# Designing a helical minibinder for SlyX

The target is the SlyX protein from Betaproteobacteria. The site is a helical stretch where acidic side chains lie among hydrophobic and polar ones. The binder has 66 residues and meets it with two helices.

Target sequence: MPMATDIMTDTDALPDLQALAKRLFDLEIKAGLADDMLDQLNQTIFRQQRQIELLGKELFELRRQGQEGPGTPRNLRDELPPHY

Starting binder: MSPSERTREAQRLVYRALIEKQAALIEFWSAILKIESSSENRKEIKEIIEAYKARYARFKRRLGEL

Co-folded model of the target and the binder:
């Protein structure tokens, strides 16, 4: 018998094709959800970077204010640097 | 390149790849839909295509915000 006849008797493989199709649909859904998670992570990273930049500016300003702030005038040169 | 600039470039690369993926999958499933005769499978394929279209638009917007 030709191999073509054996192929025709393999029509029971059609349920396997439907099972593969269902698995492909499920995988497409899961892959899309992973893409959504990548988007969520990128948005979180973006927001966290902006928060870090803002905190850095506040820290710099606090250090600057502390250096110019109400330091106790214990130094005899408080008013001096305008020498000359 | 500063660390934040390097991160932003990496984020742009991710969104470009995601956008390309959605476009290719929309094209692929749209072609499959033309030959699919099962009403149940056609419904699932249409839902997949709509989800990819929504992702395509969202990711393009995200890229433009960077």
């Amino acid at each position: 018998m030709p191999m073509a006849t054996d192929i025709m008797t393999d029509t029971d493989a059609l349920p396997d094709l439907q099972a593969l199709a269902k698995r492909l649909f499920d995988l497409e859904i899961k892959a899309g959800l992973a893409d959504d998670m990548l988007d969520q992570l990128n948005q979180t990273i973006f927001r966290q970077q902006r928060q870090i930049e803002l905190l850095g500016k506040e820290l710099f300003e606090l250090r600057r204010q502390g250096q110019e702030g109400p330091g106790t005038p214990r130094n005899l040169r408080d008013e001096l640097p305008p020498h000359y | 390149m500063s660390p934040s600039e390097r991160t932003r470039e990496a984020q742009r690369l991710v969104y470009r790849a995601l956008i390309e993926k959605q476009a290719a999958l929309i094209e692929f499933w749209s072609a499959i839909l033309k030959i699919e005769s099962s009403s149940e499978n056609r419904k699932e394929i249409k839902e997949i295509i709509e989800a990819y279209k929504a992702r395509y638009a969202r990711f393009k917007r995200r890229l433009g915000e960077l």

All structures and binding effects here are computed estimates, untested by experiment. Each step edits the binder and compares the result with the baseline, the best design so far.

## Step 1: Asn41Trp and Ile45Val

Problem: Asn41 and Ile45, in the binder's second helix, both rest against target Phe25. Would discarding Asn41Trp with Ile45Val mean missing a better predicted binder?

Solution: No, predicted binding is about the same, and the baseline stays. Trp41 covers target Lys22 and Phe25, while Val45 only grazes Phe25. The larger side chain may offset the smaller.

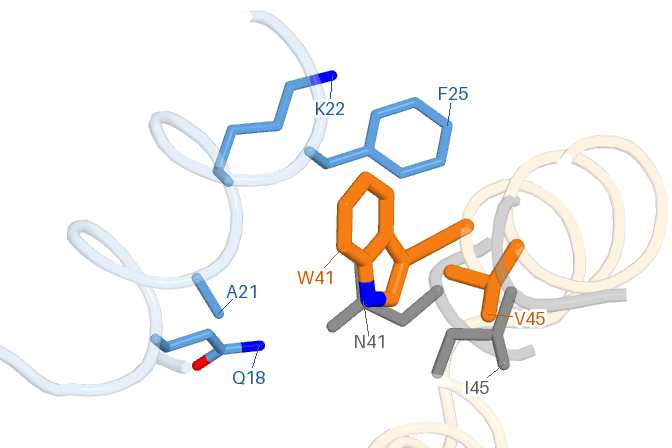
Asn41Trp and Ile45Val near target Lys22 and Phe25, with old side chains gray, new ones orange and target residues blue. Dashes in these pictures mark polar contacts in a single prediction; the text counts only contacts that most of the models share.

## Step 2: Leu18Ile and Arg55Lys

Problem: In the first helix, Leu18 packs against target Asp35 and Leu38. In the second, Arg55 hydrogen-bonds to the backbone of target Gly32 and salt-bridges to Asp36. Do Leu18Ile and Arg55Lys make the modeled binder less effective?

Solution: Yes, far less, and no reliable complex emerges. Isoleucine branches nearer the backbone and lysine offers fewer hydrogen bonds, so either could spoil the fit.

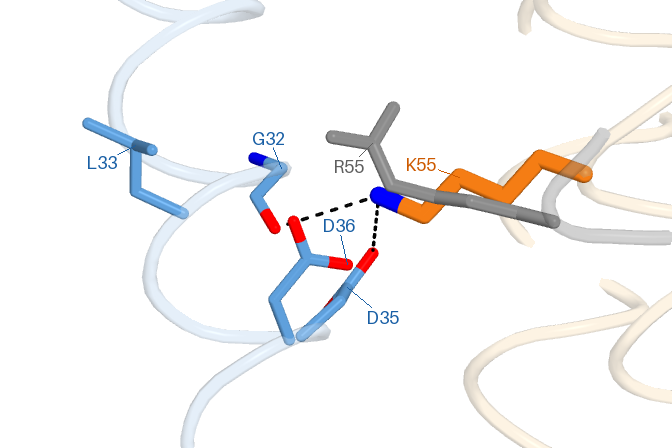
Arg55Lys beside target Gly32 and Asp36.

## Step 3: Leu18Phe and Glu44Asp

Problem: Leu18 lies against target Asp35 and Leu38, and second-helix Glu44 against Phe25. Do Leu18Phe and Glu44Asp weaken predicted binding?

Solution: Yes, it is weaker. Asp44 keeps its contact and pairs with target Lys22, but Phe18 touches only Leu38. Binder Lys21 also stops packing against target Asp35, so the ring may unsettle this patch.

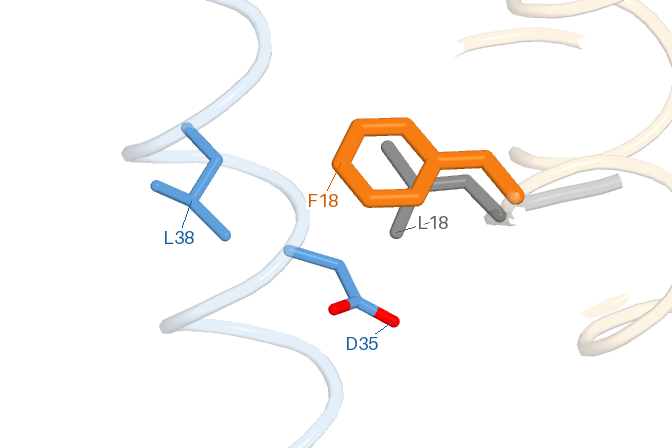
Leu18Phe beside target Asp35 and Leu38.

## Step 4: Glu47Asp and Arg62Asn

Problem: In the second helix, Glu47 has no lasting target contact, while Arg62 salt-bridges to target Asp39 and hydrogen-bonds to Gln43. Do Glu47Asp and Arg62Asn improve predicted binding?

Solution: Yes, and both edits enter the baseline. Asp47 makes no steady contact, and Asn62 hydrogen-bonds to target Asp39. Binder Arg8 now reaches target Phe46, and Gln11 gains a backbone hydrogen bond to target Asn42. A shorter residue 62 may let this end settle, though neither edit is tested alone.

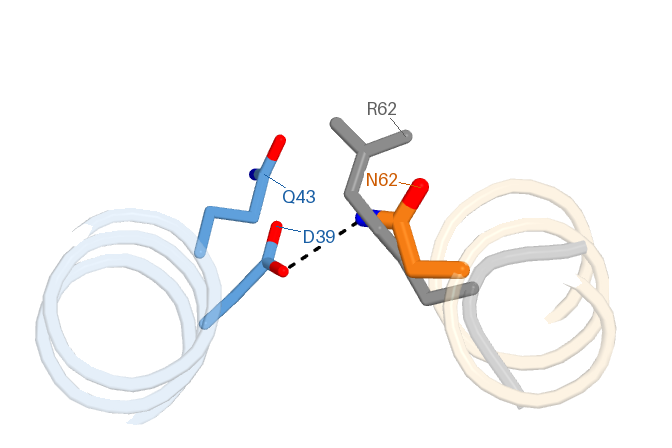
Arg62Asn beside target Asp39 and Gln43.

## Step 5: Glu44Arg and Asn62Arg

Problem: Glu44 touches target Phe25, and Asn62 bonds to target Asp39. Would passing over Glu44Arg with Asn62Arg cost us a better predicted binder?

Solution: No, predicted binding declines. Arg44 still touches Phe25 and Arg62 recovers its old partners, but the contacts just gained by binder Arg8 and Gln11 vanish. This fits a preference for asparagine at 62, although Arg44 may contribute.

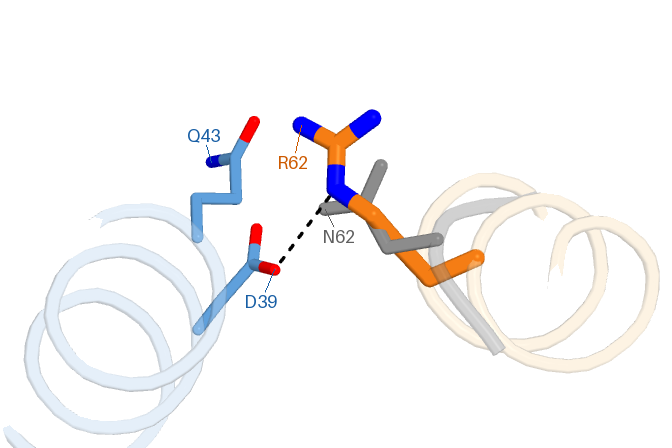
Asn62Arg beside target Asp39 and Gln43.

## Step 6: Leu18Tyr and Lys21Arg

Problem: Leu18 packs against target Asp35 and Leu38, and Lys21, a turn away, salt-bridges to Asp35. Do Leu18Tyr and Lys21Arg leave the binder less effective in the model?

Solution: Yes, much less, with no dependable placement on the target. Two larger side chains may crowd the area around Asp35.

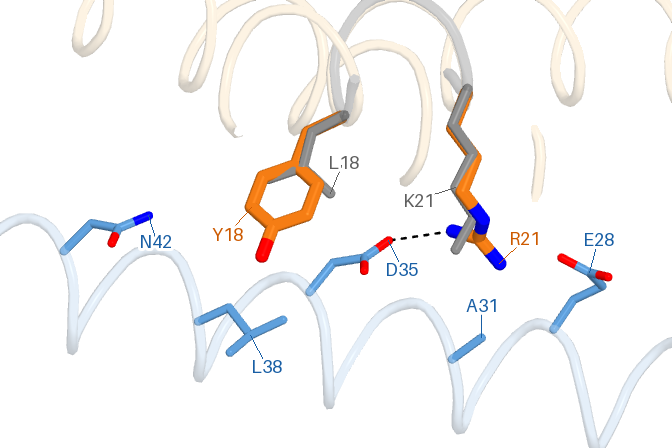
Leu18Tyr and Lys21Arg near target Asp35 and Leu38.

## Step 7: Thr7Val and Glu44Ile

Problem: Thr7, early in the first helix, leans on target Gln49, and Glu44 on target Phe25. Do Thr7Val and Glu44Ile give a weaker predicted binder?

Solution: Yes, a weaker one. Val7 only brushes target Ile45 and Gln49, while Ile44 still meets Phe25. These peripheral positions may suit polar side chains better.

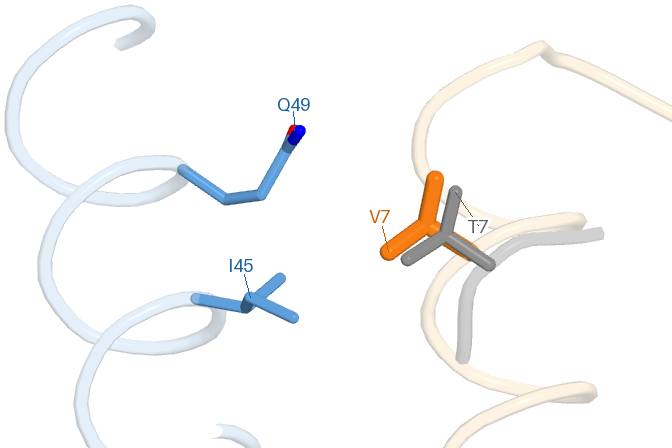
Thr7Val near target Ile45 and Gln49.

## Step 8: Glu40Ala and Leu66Glu

Problem: Second-helix Glu40 salt-bridges to target Lys22, and Leu66, in the terminal loop, packs against target Phe46. Are Glu40Ala and Leu66Glu a predicted improvement?

Solution: No, a regression. Neither new residue holds a contact, and binder Arg8 also leaves Phe46. Losing a charge pair at one end and hydrophobic cover at the other probably explains it.

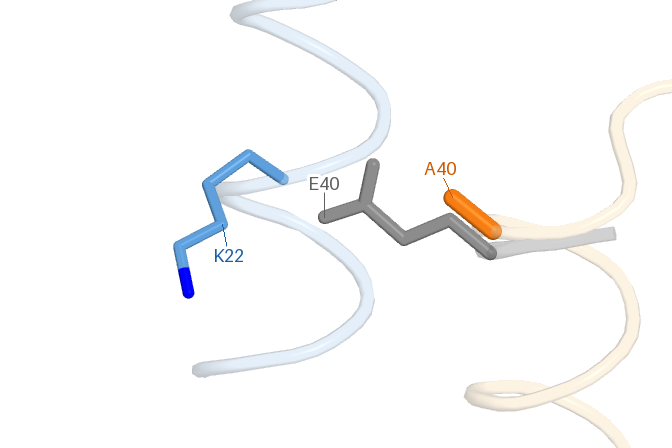
Glu40Ala near target Lys22.

## Step 9: Asn41Phe and Asn62Val

Problem: Asn41 hydrogen-bonds to target Gln18 and touches Phe25, while Asn62 bonds to target Asp39. If we set aside Asn41Phe with Asn62Val, do we miss a better predicted binder?

Solution: No, computed binding falls. Phe41 spreads across target Ala21, Lys22 and Phe25, but Val62 scarcely reaches Asp39 or Gln43, and binder Leu18 loses target Leu38. The added packing apparently cannot repay these losses and the missing hydrogen bonds.

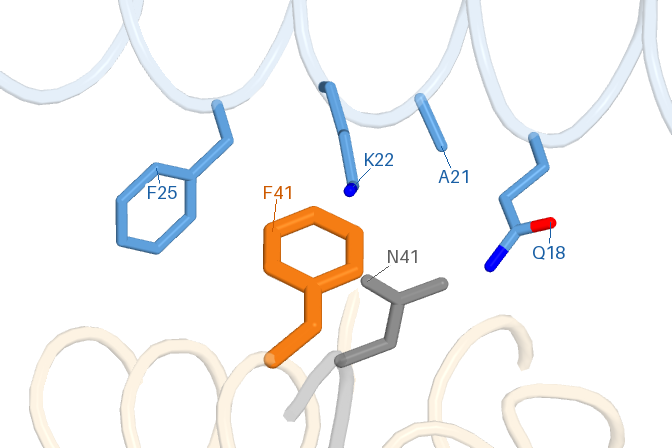
Asn41Phe near target Ala21, Lys22 and Phe25.

## Step 10: Tyr15Gln and Leu18Phe

Problem: First-helix Tyr15 hydrogen-bonds to target Asp39 and packs against it and Asn42. Leu18 meets target Asp35 and Leu38. Do Tyr15Gln and Leu18Phe reduce predicted effectiveness?

Solution: Yes, they do. Gln15 hydrogen-bonds to Asp39 and Asn42 but lacks the ring's packing. Phe18 meets Leu38 and Asp39, again leaving Asp35, a plausible cost shared with step 3.

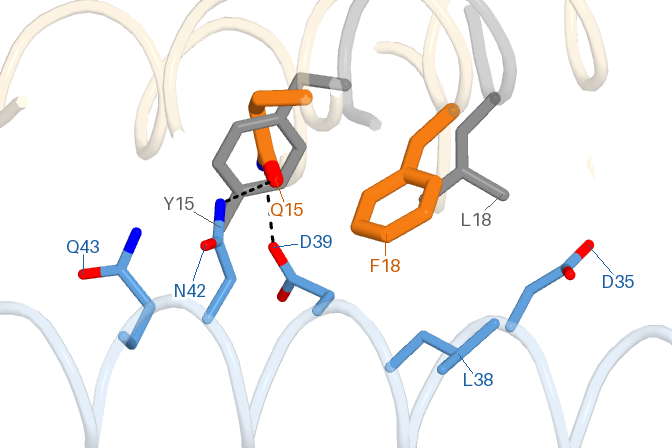
Tyr15Gln and Leu18Phe near target Leu38, Asp39 and Asn42.

## Step 11: Arg8Asp and Tyr15Asn

Problem: First-helix Arg8 rests on target Phe46, and Tyr15 engages target Asp39 and Asn42. Do Arg8Asp and Tyr15Asn make modeled binding weaker?

Solution: No, it is essentially unchanged, so the baseline stays. Asn15 hardly reaches the target, but Asp8 salt-bridges to target Arg50, binder Ser4 bonds to target Glu53, and binder Gln11 meets target Phe46. These gains may compensate for the tyrosine.

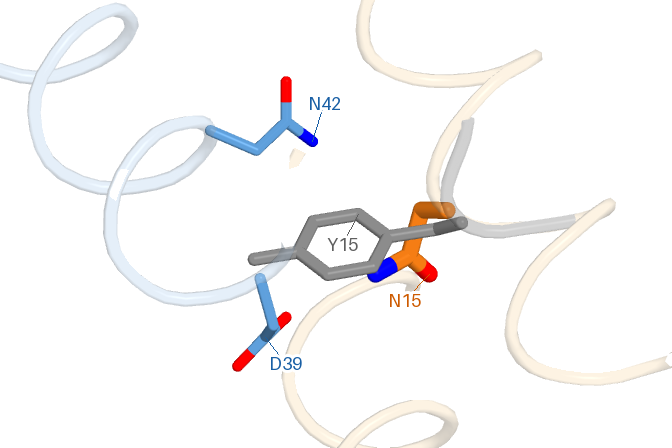
Tyr15Asn near target Asp39 and Asn42, with the old binder laid onto the new pose.

## Step 12: Gln11Tyr and Asn41Ile

Problem: First-helix Gln11 packs against target Asn42 and hydrogen-bonds to it, while Asn41 contacts target Gln18 and Phe25. Do Gln11Tyr and Asn41Ile improve binding in the model?

Solution: No, it is far worse, and the binder's position becomes uncertain. Since position 41 accepts tryptophan in step 1, disrupted bonding to Asn42 is the likelier cause, though isoleucine is not cleared.

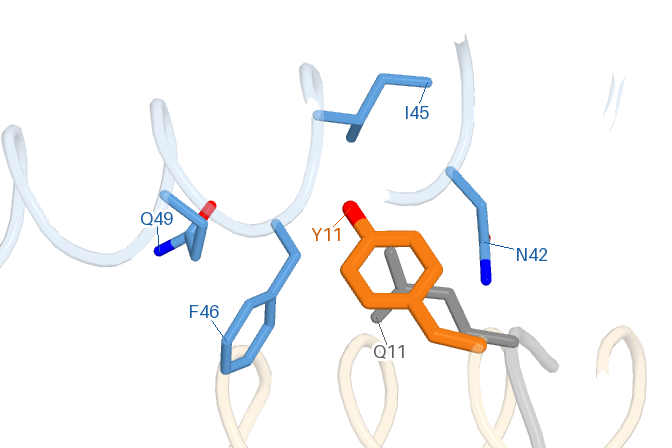
Gln11Tyr near target Asn42 and Phe46.

## Step 13: Arg55Thr and Asn62Arg

Problem: Arg55 grips target Gly32 and Asp36, and Asn62 bonds to target Asp39. Would dropping Arg55Thr with Asn62Arg forfeit a better predicted binder?

Solution: No, predicted binding drops sharply, leaving no trustworthy pose. Arg62 is compatible with a modeled complex in the starting design, so suspicion falls on threonine, which is short and cannot form a salt bridge.

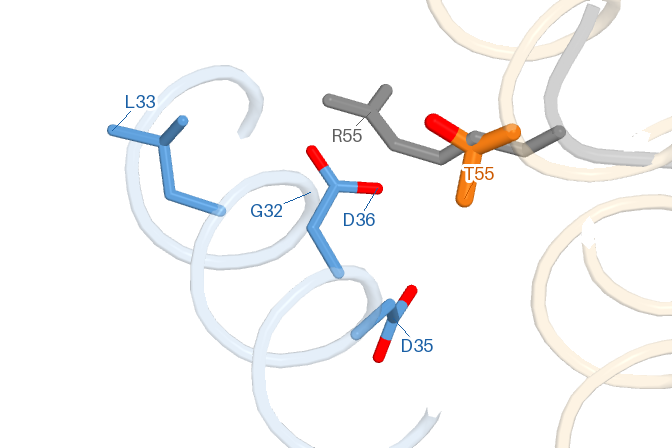
Arg55Thr near target Gly32 and Asp36, with the variant laid onto the earlier design's pose.

## Step 14: Glu40His and Phe59Met

Problem: Glu40 pairs with target Lys22, and second-helix Phe59 lies across target Asp35 and Asp39. Do Glu40His and Phe59Met render the modeled binder less effective?

Solution: Yes, less effective. Met59 keeps both partners, but His40 holds none. Binder Arg8 loses target Phe46, and Tyr52 loses its bond to the backbone of target Glu28. The missing salt bridge or methionine's flexibility could be responsible.

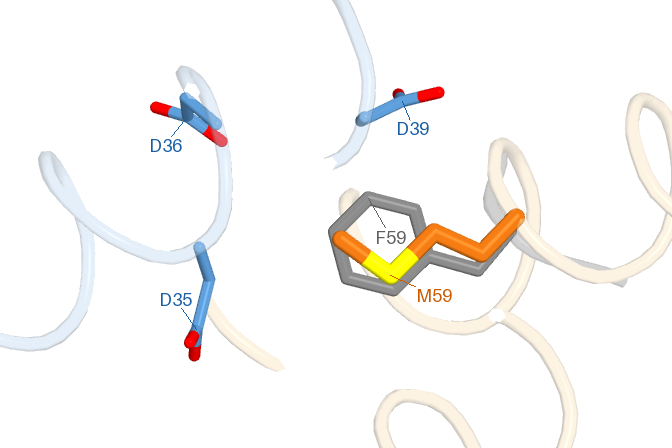
Phe59Met beside target Asp35 and Asp39.

## Step 15: Glu40Asp and Arg58Tyr

Problem: Glu40 pairs with target Lys22, while second-helix Arg58 salt-bridges to both target Asp36 and Asp39. Do Glu40Asp and Arg58Tyr make a weaker predicted binder?

Solution: Yes, far weaker, with no convincing complex. Aspartate keeps the charge at 40, so the likelier problem is neutral tyrosine facing two acids.

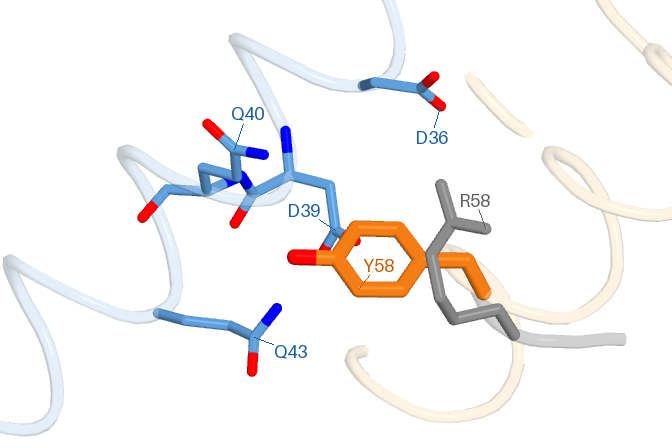
Arg58Tyr near target Asp36 and Asp39, with the variant laid onto the earlier design's pose.

## Step 16: Glu40Arg and Leu66Ala

Problem: Glu40 meets target Lys22, and Leu66 covers target Phe46. Do Glu40Arg and Leu66Ala represent a predicted gain?

Solution: No, a loss. Neither replacement keeps a steady contact. Arginine probably repels Lys22, and alanine seems too short to reach Phe46.

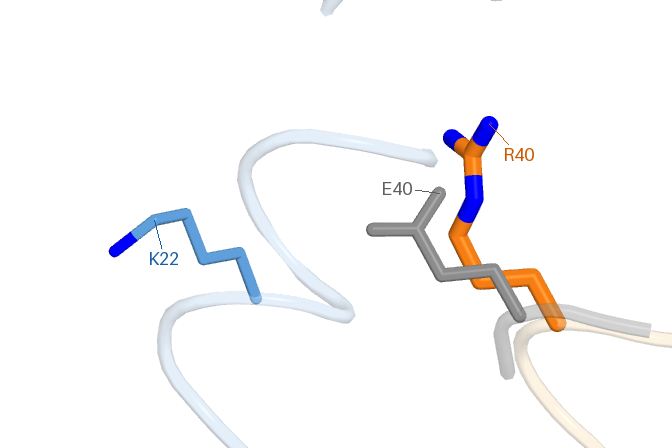
Glu40Arg near target Lys22.

## Step 17: Leu18Gln and Glu44Asp

Problem: Leu18 sits against target Asp35 and Leu38, and Glu44 against target Phe25. Would rejecting Leu18Gln with Glu44Asp mean overlooking a better predicted binder?

Solution: No, predicted binding is much worse. Asp44 retains Phe25. Gln18 hydrogen-bonds to Asp35 but abandons Leu38, and binder Thr7 and Gln11 lose contacts too. A polar bond seems a poor substitute for leucine's fit.

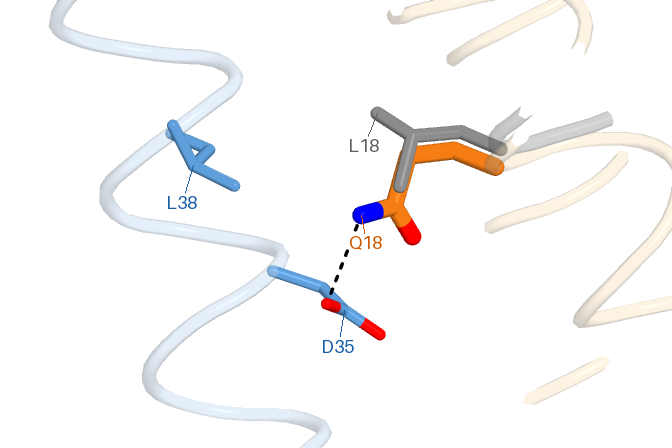
Leu18Gln beside target Asp35 and Leu38.

## Step 18: Phe28Lys and Ile35Val

Problem: Phe28 and Ile35, both in the binder's first helix, have no persistent target contacts. Do Phe28Lys and Ile35Val make the binder less effective in the model?

Solution: No, far more effective, and both edits enter the baseline. Lys28 salt-bridges to target Glu28, against which binder Leu25 and Tyr52 now also pack. Val35 has no steady contact, and binder Asn41 lets go of target Gln18 and Phe25. The new charge pair is the likely benefit, though the edits are not separated.

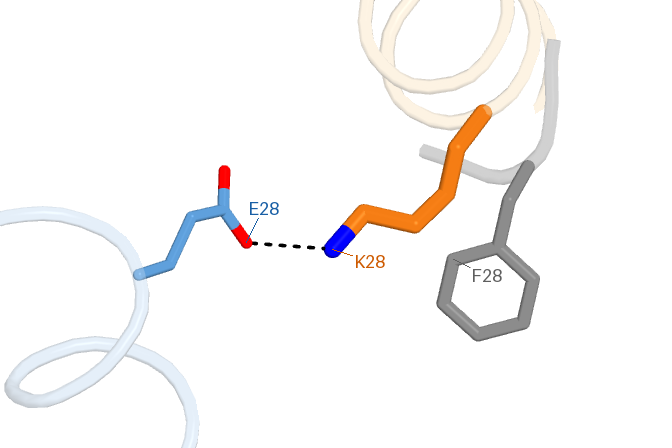
Phe28Lys beside target Glu28.

## What the predictions favor

The best design carries Phe28Lys, Ile35Val, Glu47Asp and Arg62Asn. It is predicted to bind far better than the start, with a confidently modeled interface.

Final binder: MSPSERTREAQRLVYRALIEKQAALIEKWSAILKVESSSENRKEIKDIIEAYKARYARFKRNLGEL

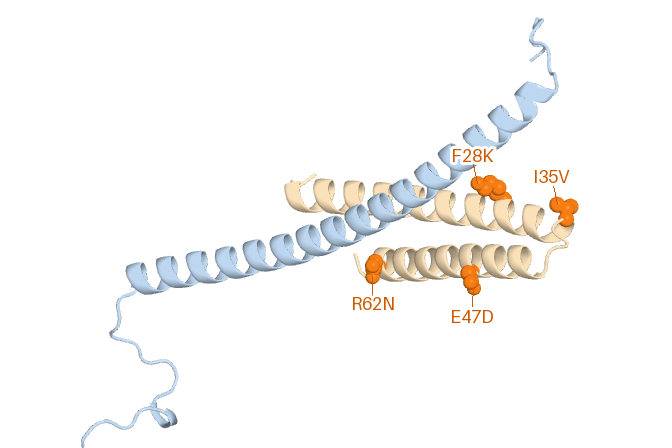
The final complex, with the target pale blue, the binder pale orange and side chains that differ from the start as orange spheres.

The predictions favor positive side chains along the target's acidic stripe: binder Lys28 at Glu28, Lys21 at Asp35, Arg55 at Asp36, and Arg58 between Asp36 and Asp39. Position 62 appears to prefer a short hydrogen-bonding asparagine, even over arginine.

Around these, binder Gln11 bonds to target Asn42, Gln22 to Asp35, and Trp29 and Tyr52 to Glu28. Packing comes from binder Leu18 on target Leu38, Phe59 across Asp35 and Asp39, Trp29 and Ile48 on Phe25, and Arg8 and Leu66 on Phe46. Binder Tyr15 engages target Asp39 and Asn42, but may be replaceable when new contacts compensate.

Because the edits come in pairs, the warnings are inferences. The models argue against replacing binder Leu18, whether with branched, aromatic or polar residues, and against giving up Gln11, Arg55 or Arg58. Variants that shrink or charge Leu66 also fare worse, as do all that alter Glu40, although its salt bridge is absent from the final model. Extra hydrophobic bulk near target Phe25 brings no predicted gain in the pairs tried.